A tyrosine at the end of a helix, offering both an aromatic face and a hydroxyl group, was the landmark of this site on the TipAS antibiotic-recognition domain-containing protein of Georgenia yuyongxinii.

Target sequence: MAREVRRPEGLLDRLATAYRGERPQEWPEELRREESDVADRMVRLAELMVAGTPPTDPAAMDAVDWYYRAANQYGGVDTAVFTALGEALAAEDDKRALFDDVVPGLAGYQREAMTAYARTRLAAGGA

Starting binder, a 91-residue minibinder: SHKWFLIKVSFFLRLLQFVPVLENFNAEALLKTAKEIIEGLKHMGAPEEIIKGFEKIRDDFKDYIKNAGDDKAQKKIAESIAKHSDKLLNL

Predicted structure:
Amino acid sequence: MAREVRRPEGLLDRLATAYRGERPQEWPEELRREESDVADRMVRLAELMVAGTPPTDPAAMDAVDWYYRAANQYGGVDTAVFTALGEALAAEDDKRALFDDVVPGLAGYQREAMTAYARTRLAAGGA
Amino acid sequence: SHKWFLIKVSFFLRLLQFVPVLENFNAEALLKTAKEIIEGLKHMGAPEEIIKGFEKIRDDFKDYIKNAGDDKAQKKIAESIAKHSDKLLNL
């Protein structure tokens, strides 16, 4: 495989490097449950992508609804903010790699699904 | 697996960059999430400078809450939060 231009070492690479293989044995229950929930949601989104489901399909938009609920639990997330959040999560470098490690192209797929969600479900509801 | 925690951290930091443009956001919910991330960072043995960066964000949310009713102070604190989250993203 061709080698890409080396990317700067970012926050997430430094965190992954800091981990030394020890289990986080005393993580709070809430963090463990959230970690499992995130994993399940990423797997679901990846399954839709691999099945060839368009990111504009209602099933793909349903799969990113948890992003909206997670973000808007803090309030103020409208169409523009949610669209920009999806773009930021798909930004280049190590941040995109977290999603694309699940399946190549997942970060872009979820960005498109989040944009479709915002345009279809947030704009229609709130105009 | 720590991949899912790192996704949570990335999601949170990216969301924090929008705090200056969020209206009526729940600062206590954001403070709670910041505390949970700090605890997770400590358990994974993250570099001290990263933990300190999140502790500064936590303290900014505490200050935001203390300044309820002072819109100018809260706006400045919200901009500080976004700046510190950007700094962490680019470490």

The binder's first helix lay along a largely nonpolar stretch of the target, while its second helix and the loop before it met the tyrosine, Y74. All structures and binding effects were computed from modelled interfaces, not measured.

## Candidate 1: F11I

In this binder, F11I sharply reduced predicted binding. The phenylalanine, on the first helix, had rested against target Y67, A70, A71 and L85. With isoleucine, no reliable complex emerged, suggesting that a shorter, branched side chain filled this space poorly.

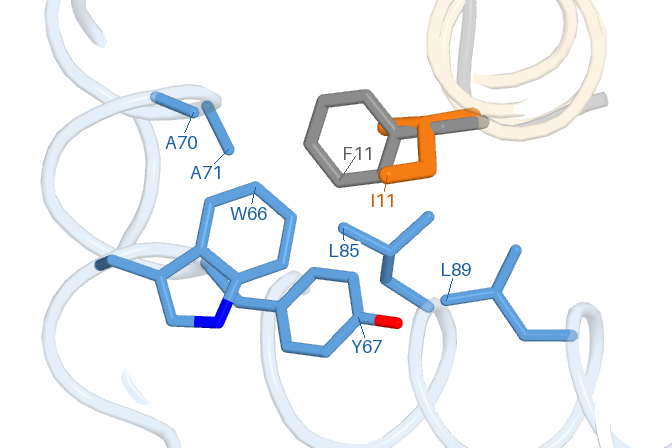
F11I on the earlier pose near target Y67, A70 and L85, with the old side chain gray, the new orange and target residues blue. Only one of the repeated predictions is pictured each time, with dashes for its possible hydrogen bonds; the description keeps to bonds found in a majority of the models.

## Candidate 2: E23F

E23F, when placed in the running best, shifted predicted binding very unfavorably. This loop glutamate had only grazed target G75 and G76, so its contacts did not explain why the variant could not be placed with confidence.

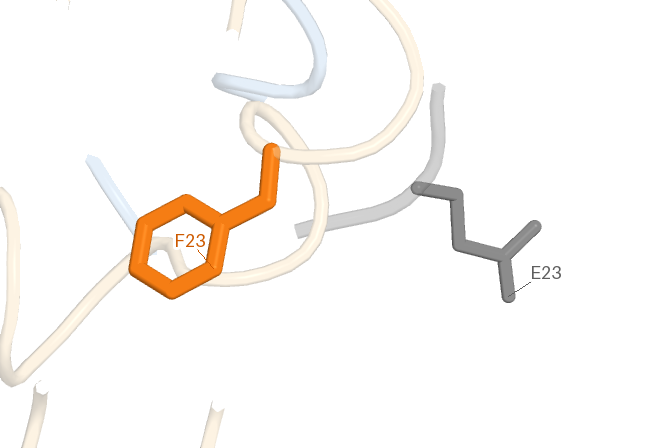
E23F on the earlier pose, with no target residue near enough to draw.

## Candidate 3: L30A

With L30A, predicted affinity was greatly raised. Alanine kept the second helix's contact with target Y74, while binder F12 gained contact with that ring, L22 reached target G75, and E23 formed a backbone hydrogen bond with target G76. Removing bulk probably let the neighbors settle closer. This became the running best.

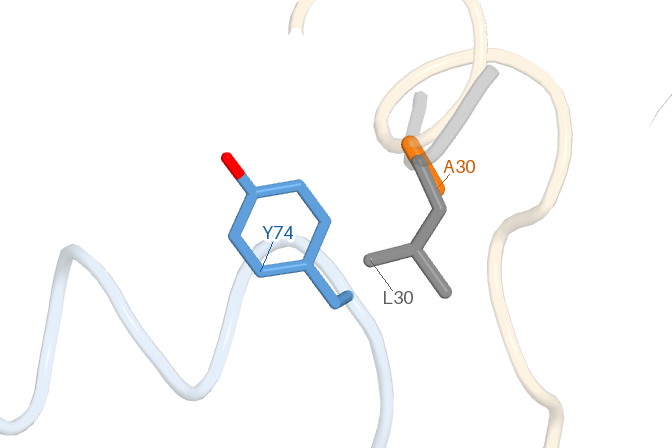
L30A beside target Y74.

## Candidate 4: W4F and L6K

When the binder underwent W4F and L6K, its complex was predicted to form less readily. On the first helix, phenylalanine kept tryptophan's contacts with target E35, V38, A39 and M42 but missed V102. Lysine kept target L98 but lost target L15. Either loss could have mattered.

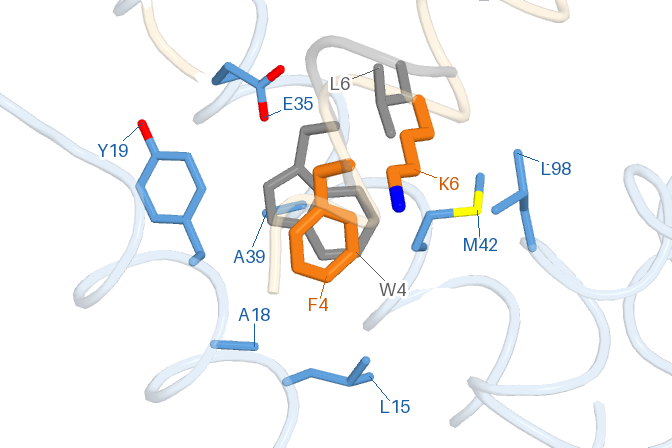
W4F and L6K near target L15, E35, M42 and L98.

## Candidate 5: F5K and F11M

In the F5K and F11M variant, predicted recognition was far poorer than in the running best. Binder F5 had lain against target W27, L31 and E35, whereas lysine just brushed E34. Methionine retained only target Y67, and the binder shifted. Losing both aromatic rings plausibly unseated the helix.

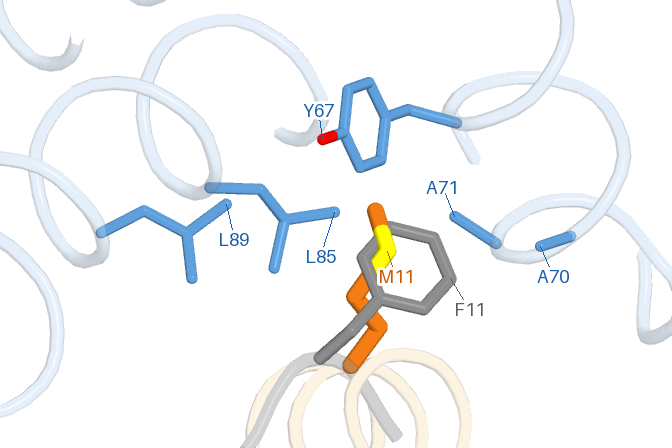
F11M among target Y67, A70, A71 and L85.

## Candidate 6: W4N

W4N greatly reduced predicted binding, leaving no dependable model of the complex. A small, polar asparagine presumably could not cover the surface that tryptophan had spanned, including target V38, M42 and V102.

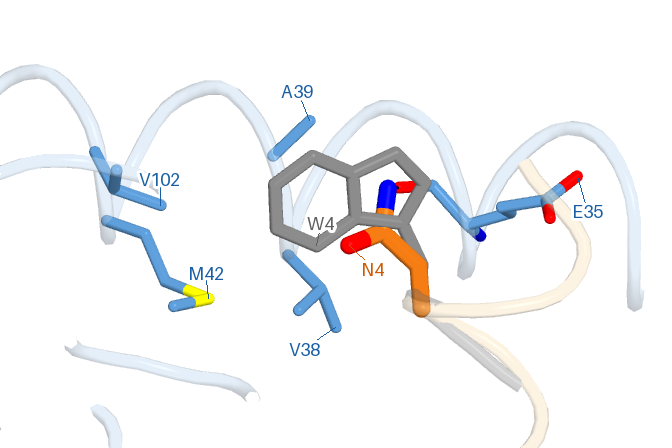
W4N near target V38, M42 and V102.

## Candidate 7: F11I and L41K

F11I and L41K, placed in the running best, strongly disfavored predicted binding, and the binder's position became uncertain. L41K put a charge where the second helix had touched target L15, but F11I had been as damaging alone, so the lysine's effect was unknown.

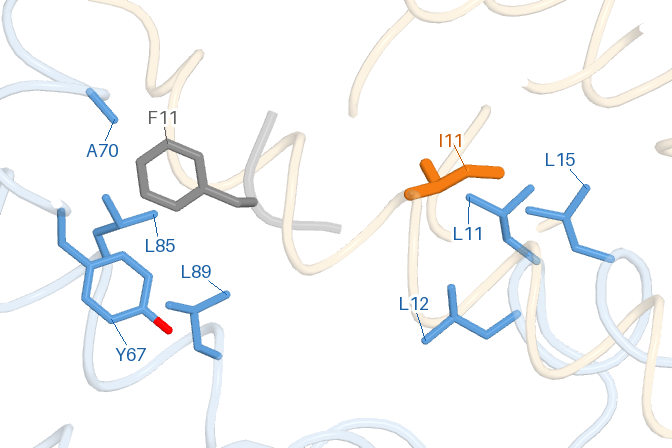
F11I on the earlier pose near target Y67, A70 and L85.

## Candidate 8: L22P

With L22P, predicted affinity was neither appreciably raised nor lowered. The loop leucine had touched target G75, while proline skimmed G76. Binder E23 lost its hydrogen bond to G76, and binder K3 and W4 gained bonds to the target, perhaps compensating. The mutation was not kept.

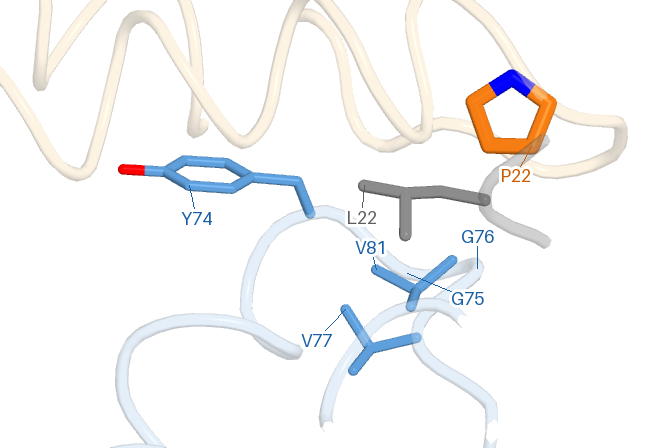
L22P beside target G75 and G76.

## Candidate 9: F11I and E23N

Once the binder carried F11I and E23N, the complex was expected to form far less readily, and no trustworthy arrangement appeared. Asparagine could in principle have kept the backbone bond to target G76; F11I alone may have accounted for the result.

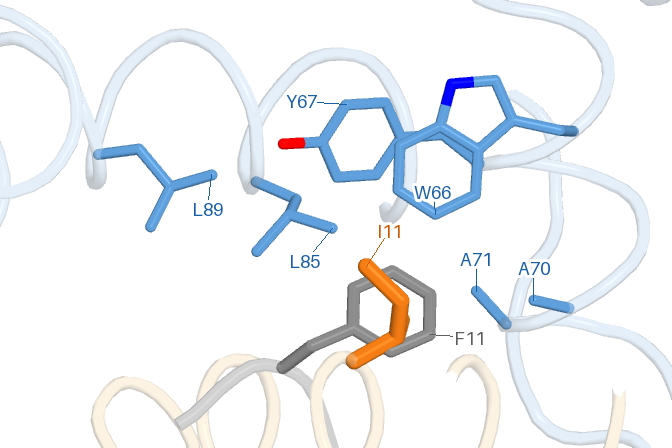
F11I among target Y67, A70, A71 and L85.

## Candidate 10: T33W

In the T33W variant, predicted recognition was much poorer, with no convincing fit. The threonine, on the second helix, had both touched and hydrogen-bonded to target Y74. Tryptophan removed the hydroxyl and probably crowded the ring.

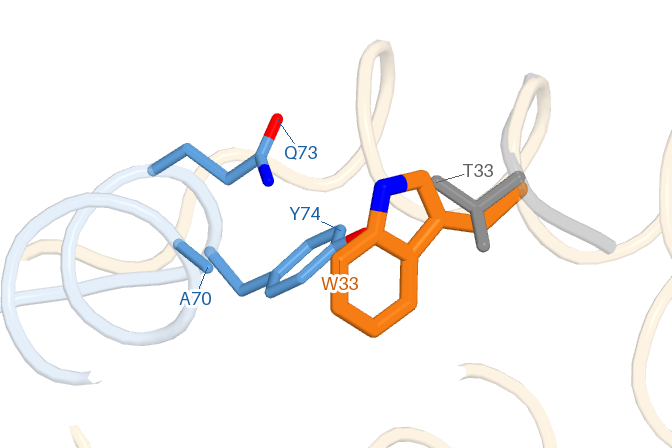
T33W on the earlier pose near target A70, Q73 and Y74.

## Candidate 11: L22M

L22M did not appreciably alter predicted binding and was not kept. Methionine traded leucine's contact with target G75 for Y74 and G76. As with proline, this loop position appeared tolerant.

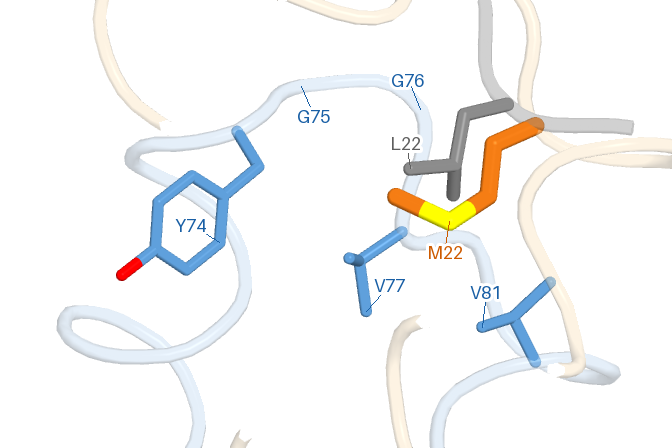
L22M near target Y74, G75 and G76.

## Candidate 12: F12M

F12M, on the first helix of the running best, shifted predicted binding markedly for the worse. Methionine still touched target Y74, but binder L22 and E23 lost their hold on target G75 and G76. A rigid ring may have supported the tyrosine and nearby loop better than a flexible chain.

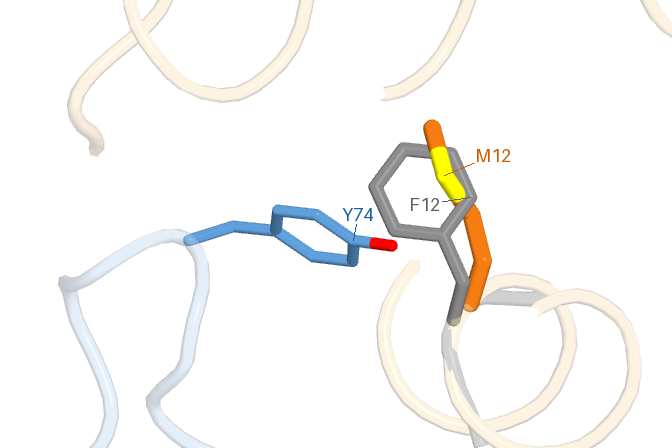
F12M beside target Y74, with the old binder laid onto the new pose.

## Candidate 13: L6K and K8R

With L6K and K8R, predicted affinity was raised. Lysine again kept target L98 and lost target L15, arginine preserved the salt bridge to target E34, and binder I7 gained target M42. Neither mutation could be credited alone, though the result cast suspicion on W4F in candidate 4. Both entered the running best.

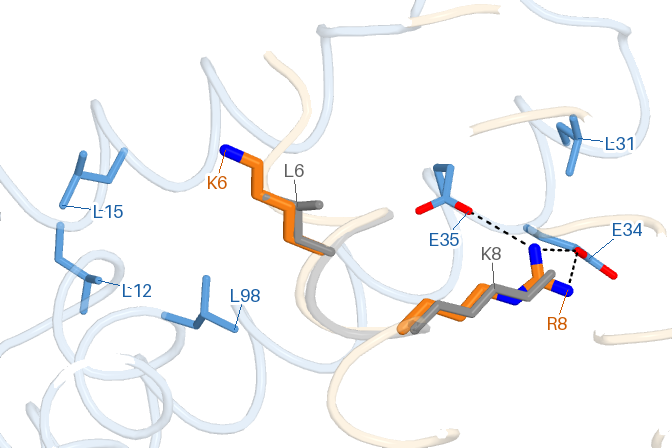
L6K and K8R near target L15, E34 and L98.

## Candidate 14: R14Y and H43E

After R14Y and H43E, the complex was predicted to form much less readily. On the first helix, tyrosine replaced a salt bridge to target E92 with a hydrogen bond, keeping A88 but losing L89 and K95. On the second, glutamate touched target P28 but lost histidine's contacts with E26 and W27, including a hydrogen bond. Both changes made the binder less positive near target acids, a possible shared cost.

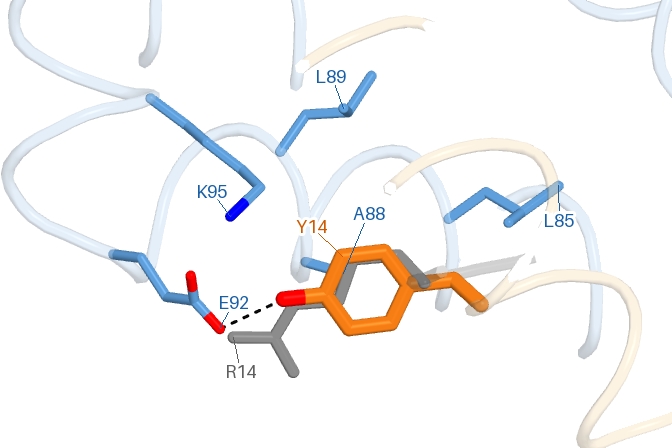
R14Y near target A88, L89, E92 and K95.

## Candidate 15: F11M

In the F11M variant, predicted recognition was poorer. Methionine touched target W66 and Y67 but gave up A70, A71 and L85. Like isoleucine, it seemed an inadequate substitute for the broad ring. The milder loss than in candidate 5 hinted that F5K had also hurt, although the backgrounds differed.

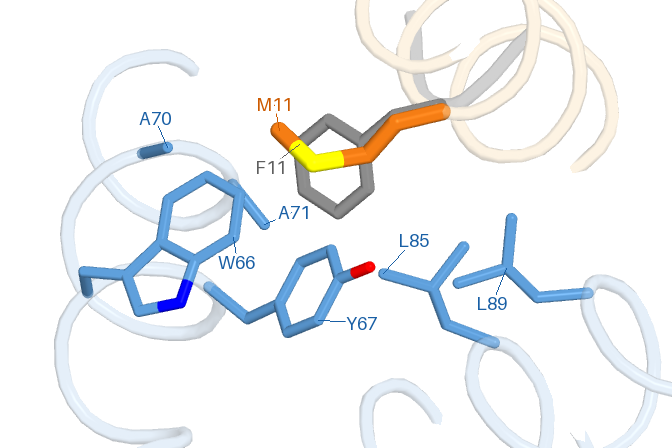
F11M near target W66, Y67, A70 and L85.

## Candidate 16: N26L

N26L severely reduced predicted binding, and the complex could not be modelled reliably. The loop asparagine had touched target Y74 and hydrogen-bonded to the backbones of Q73 and Y74. Leucine lacked the amide that probably secured this arrangement.

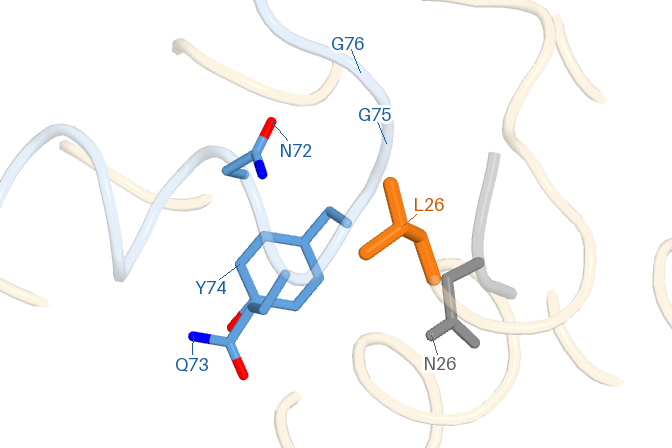
N26L on the earlier pose near target Q73, Y74 and G75.

## Candidate 17: L15S

L15S, introduced into the running best, shifted predicted binding very unfavorably. This first-helix leucine had bridged target A71 and Y74, whereas serine reached only Y74. The small, polar group likely left a gap in the nonpolar interface.

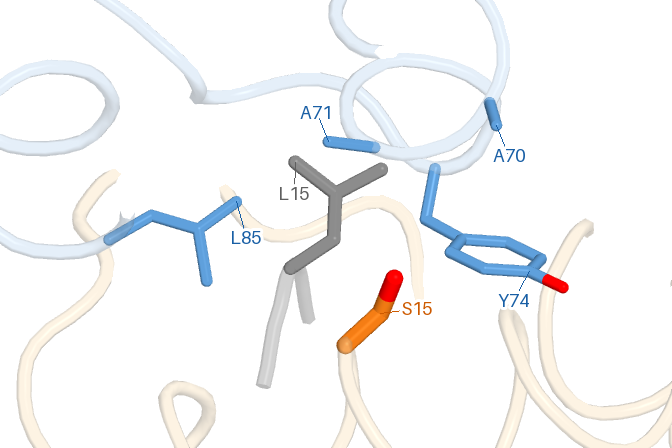
L15S near target A71, Y74 and L85.

## Candidate 18: N26F and L89M

With N26F and L89M, predicted affinity was greatly lowered, and no credible complex remained. Binder L89, on the fourth helix, had scarcely met target K95. Given N26L, loss of the asparagine was the likelier cause, though it was not isolated here.

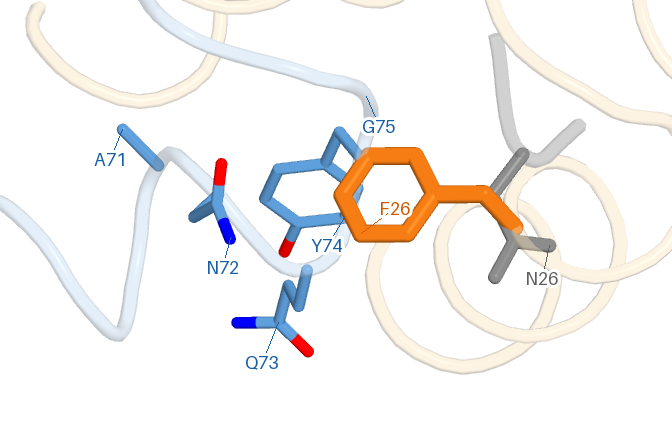
N26F on the earlier pose near target Q73, Y74 and G75.

## Candidate 19: S10I

When the binder underwent S10I, its complex was predicted to form more readily. Serine, on the first helix, had only skirted target L89 and L98; isoleucine nestled against K95 and L98, apparently filling spare room. Binder R14 gained a hydrogen bond to the backbone of target A88 and a salt bridge to D93, although binder K3 lost its bridge to target D101. The mutation was kept.

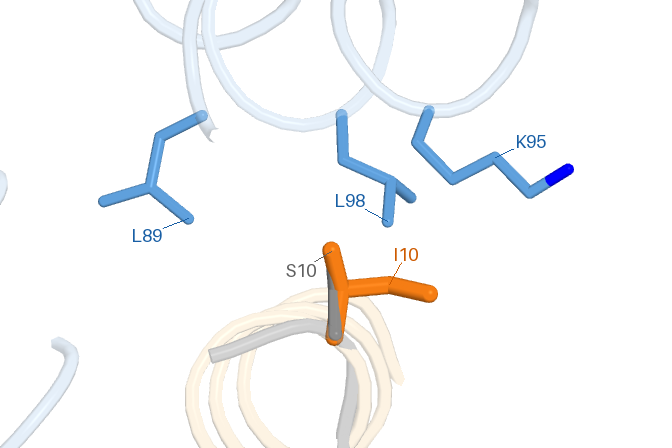
S10I near target L89, K95 and L98.

## What the target favored

The best design carried L6K, K8R, S10I and L30A, and its predicted binding far exceeded that of the start.

Final sequence: SHKWFKIRVIFFLRLLQFVPVLENFNAEAALKTAKEIIEGLKHMGAPEEIIKGFEKIRDDFKDYIKNAGDDKAQKKIAESIAKHSDKLLNL

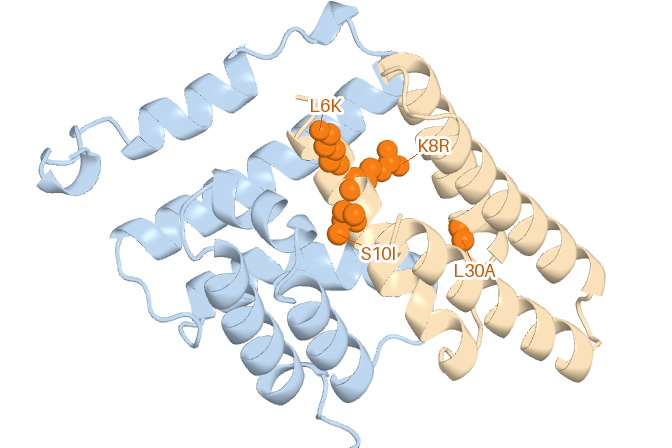
The final complex, with the target pale blue, the binder pale orange and changed side chains as orange spheres.

The predictions favored large nonpolar side chains along the binder's first helix: W4 across target V38, M42 and V102, F11 between Y67 and L85, I10 against L98, and L15 against A71 and Y74. Around target Y74, they favored the binder's aromatic F12, a small A30, and the hydrogen-bonding N26 and T33. The best design also held binder R8 beside target E34 and R14 beside D93, though neither arginine was tested alone. Binder position 22 tolerated change.

The predictions argued against shrinking the nonpolar anchors, replacing the rings at binder positions 11 and 12, adding bulk at 30 or 33, or putting hydrophobic side chains in place of the binder's E23 and N26.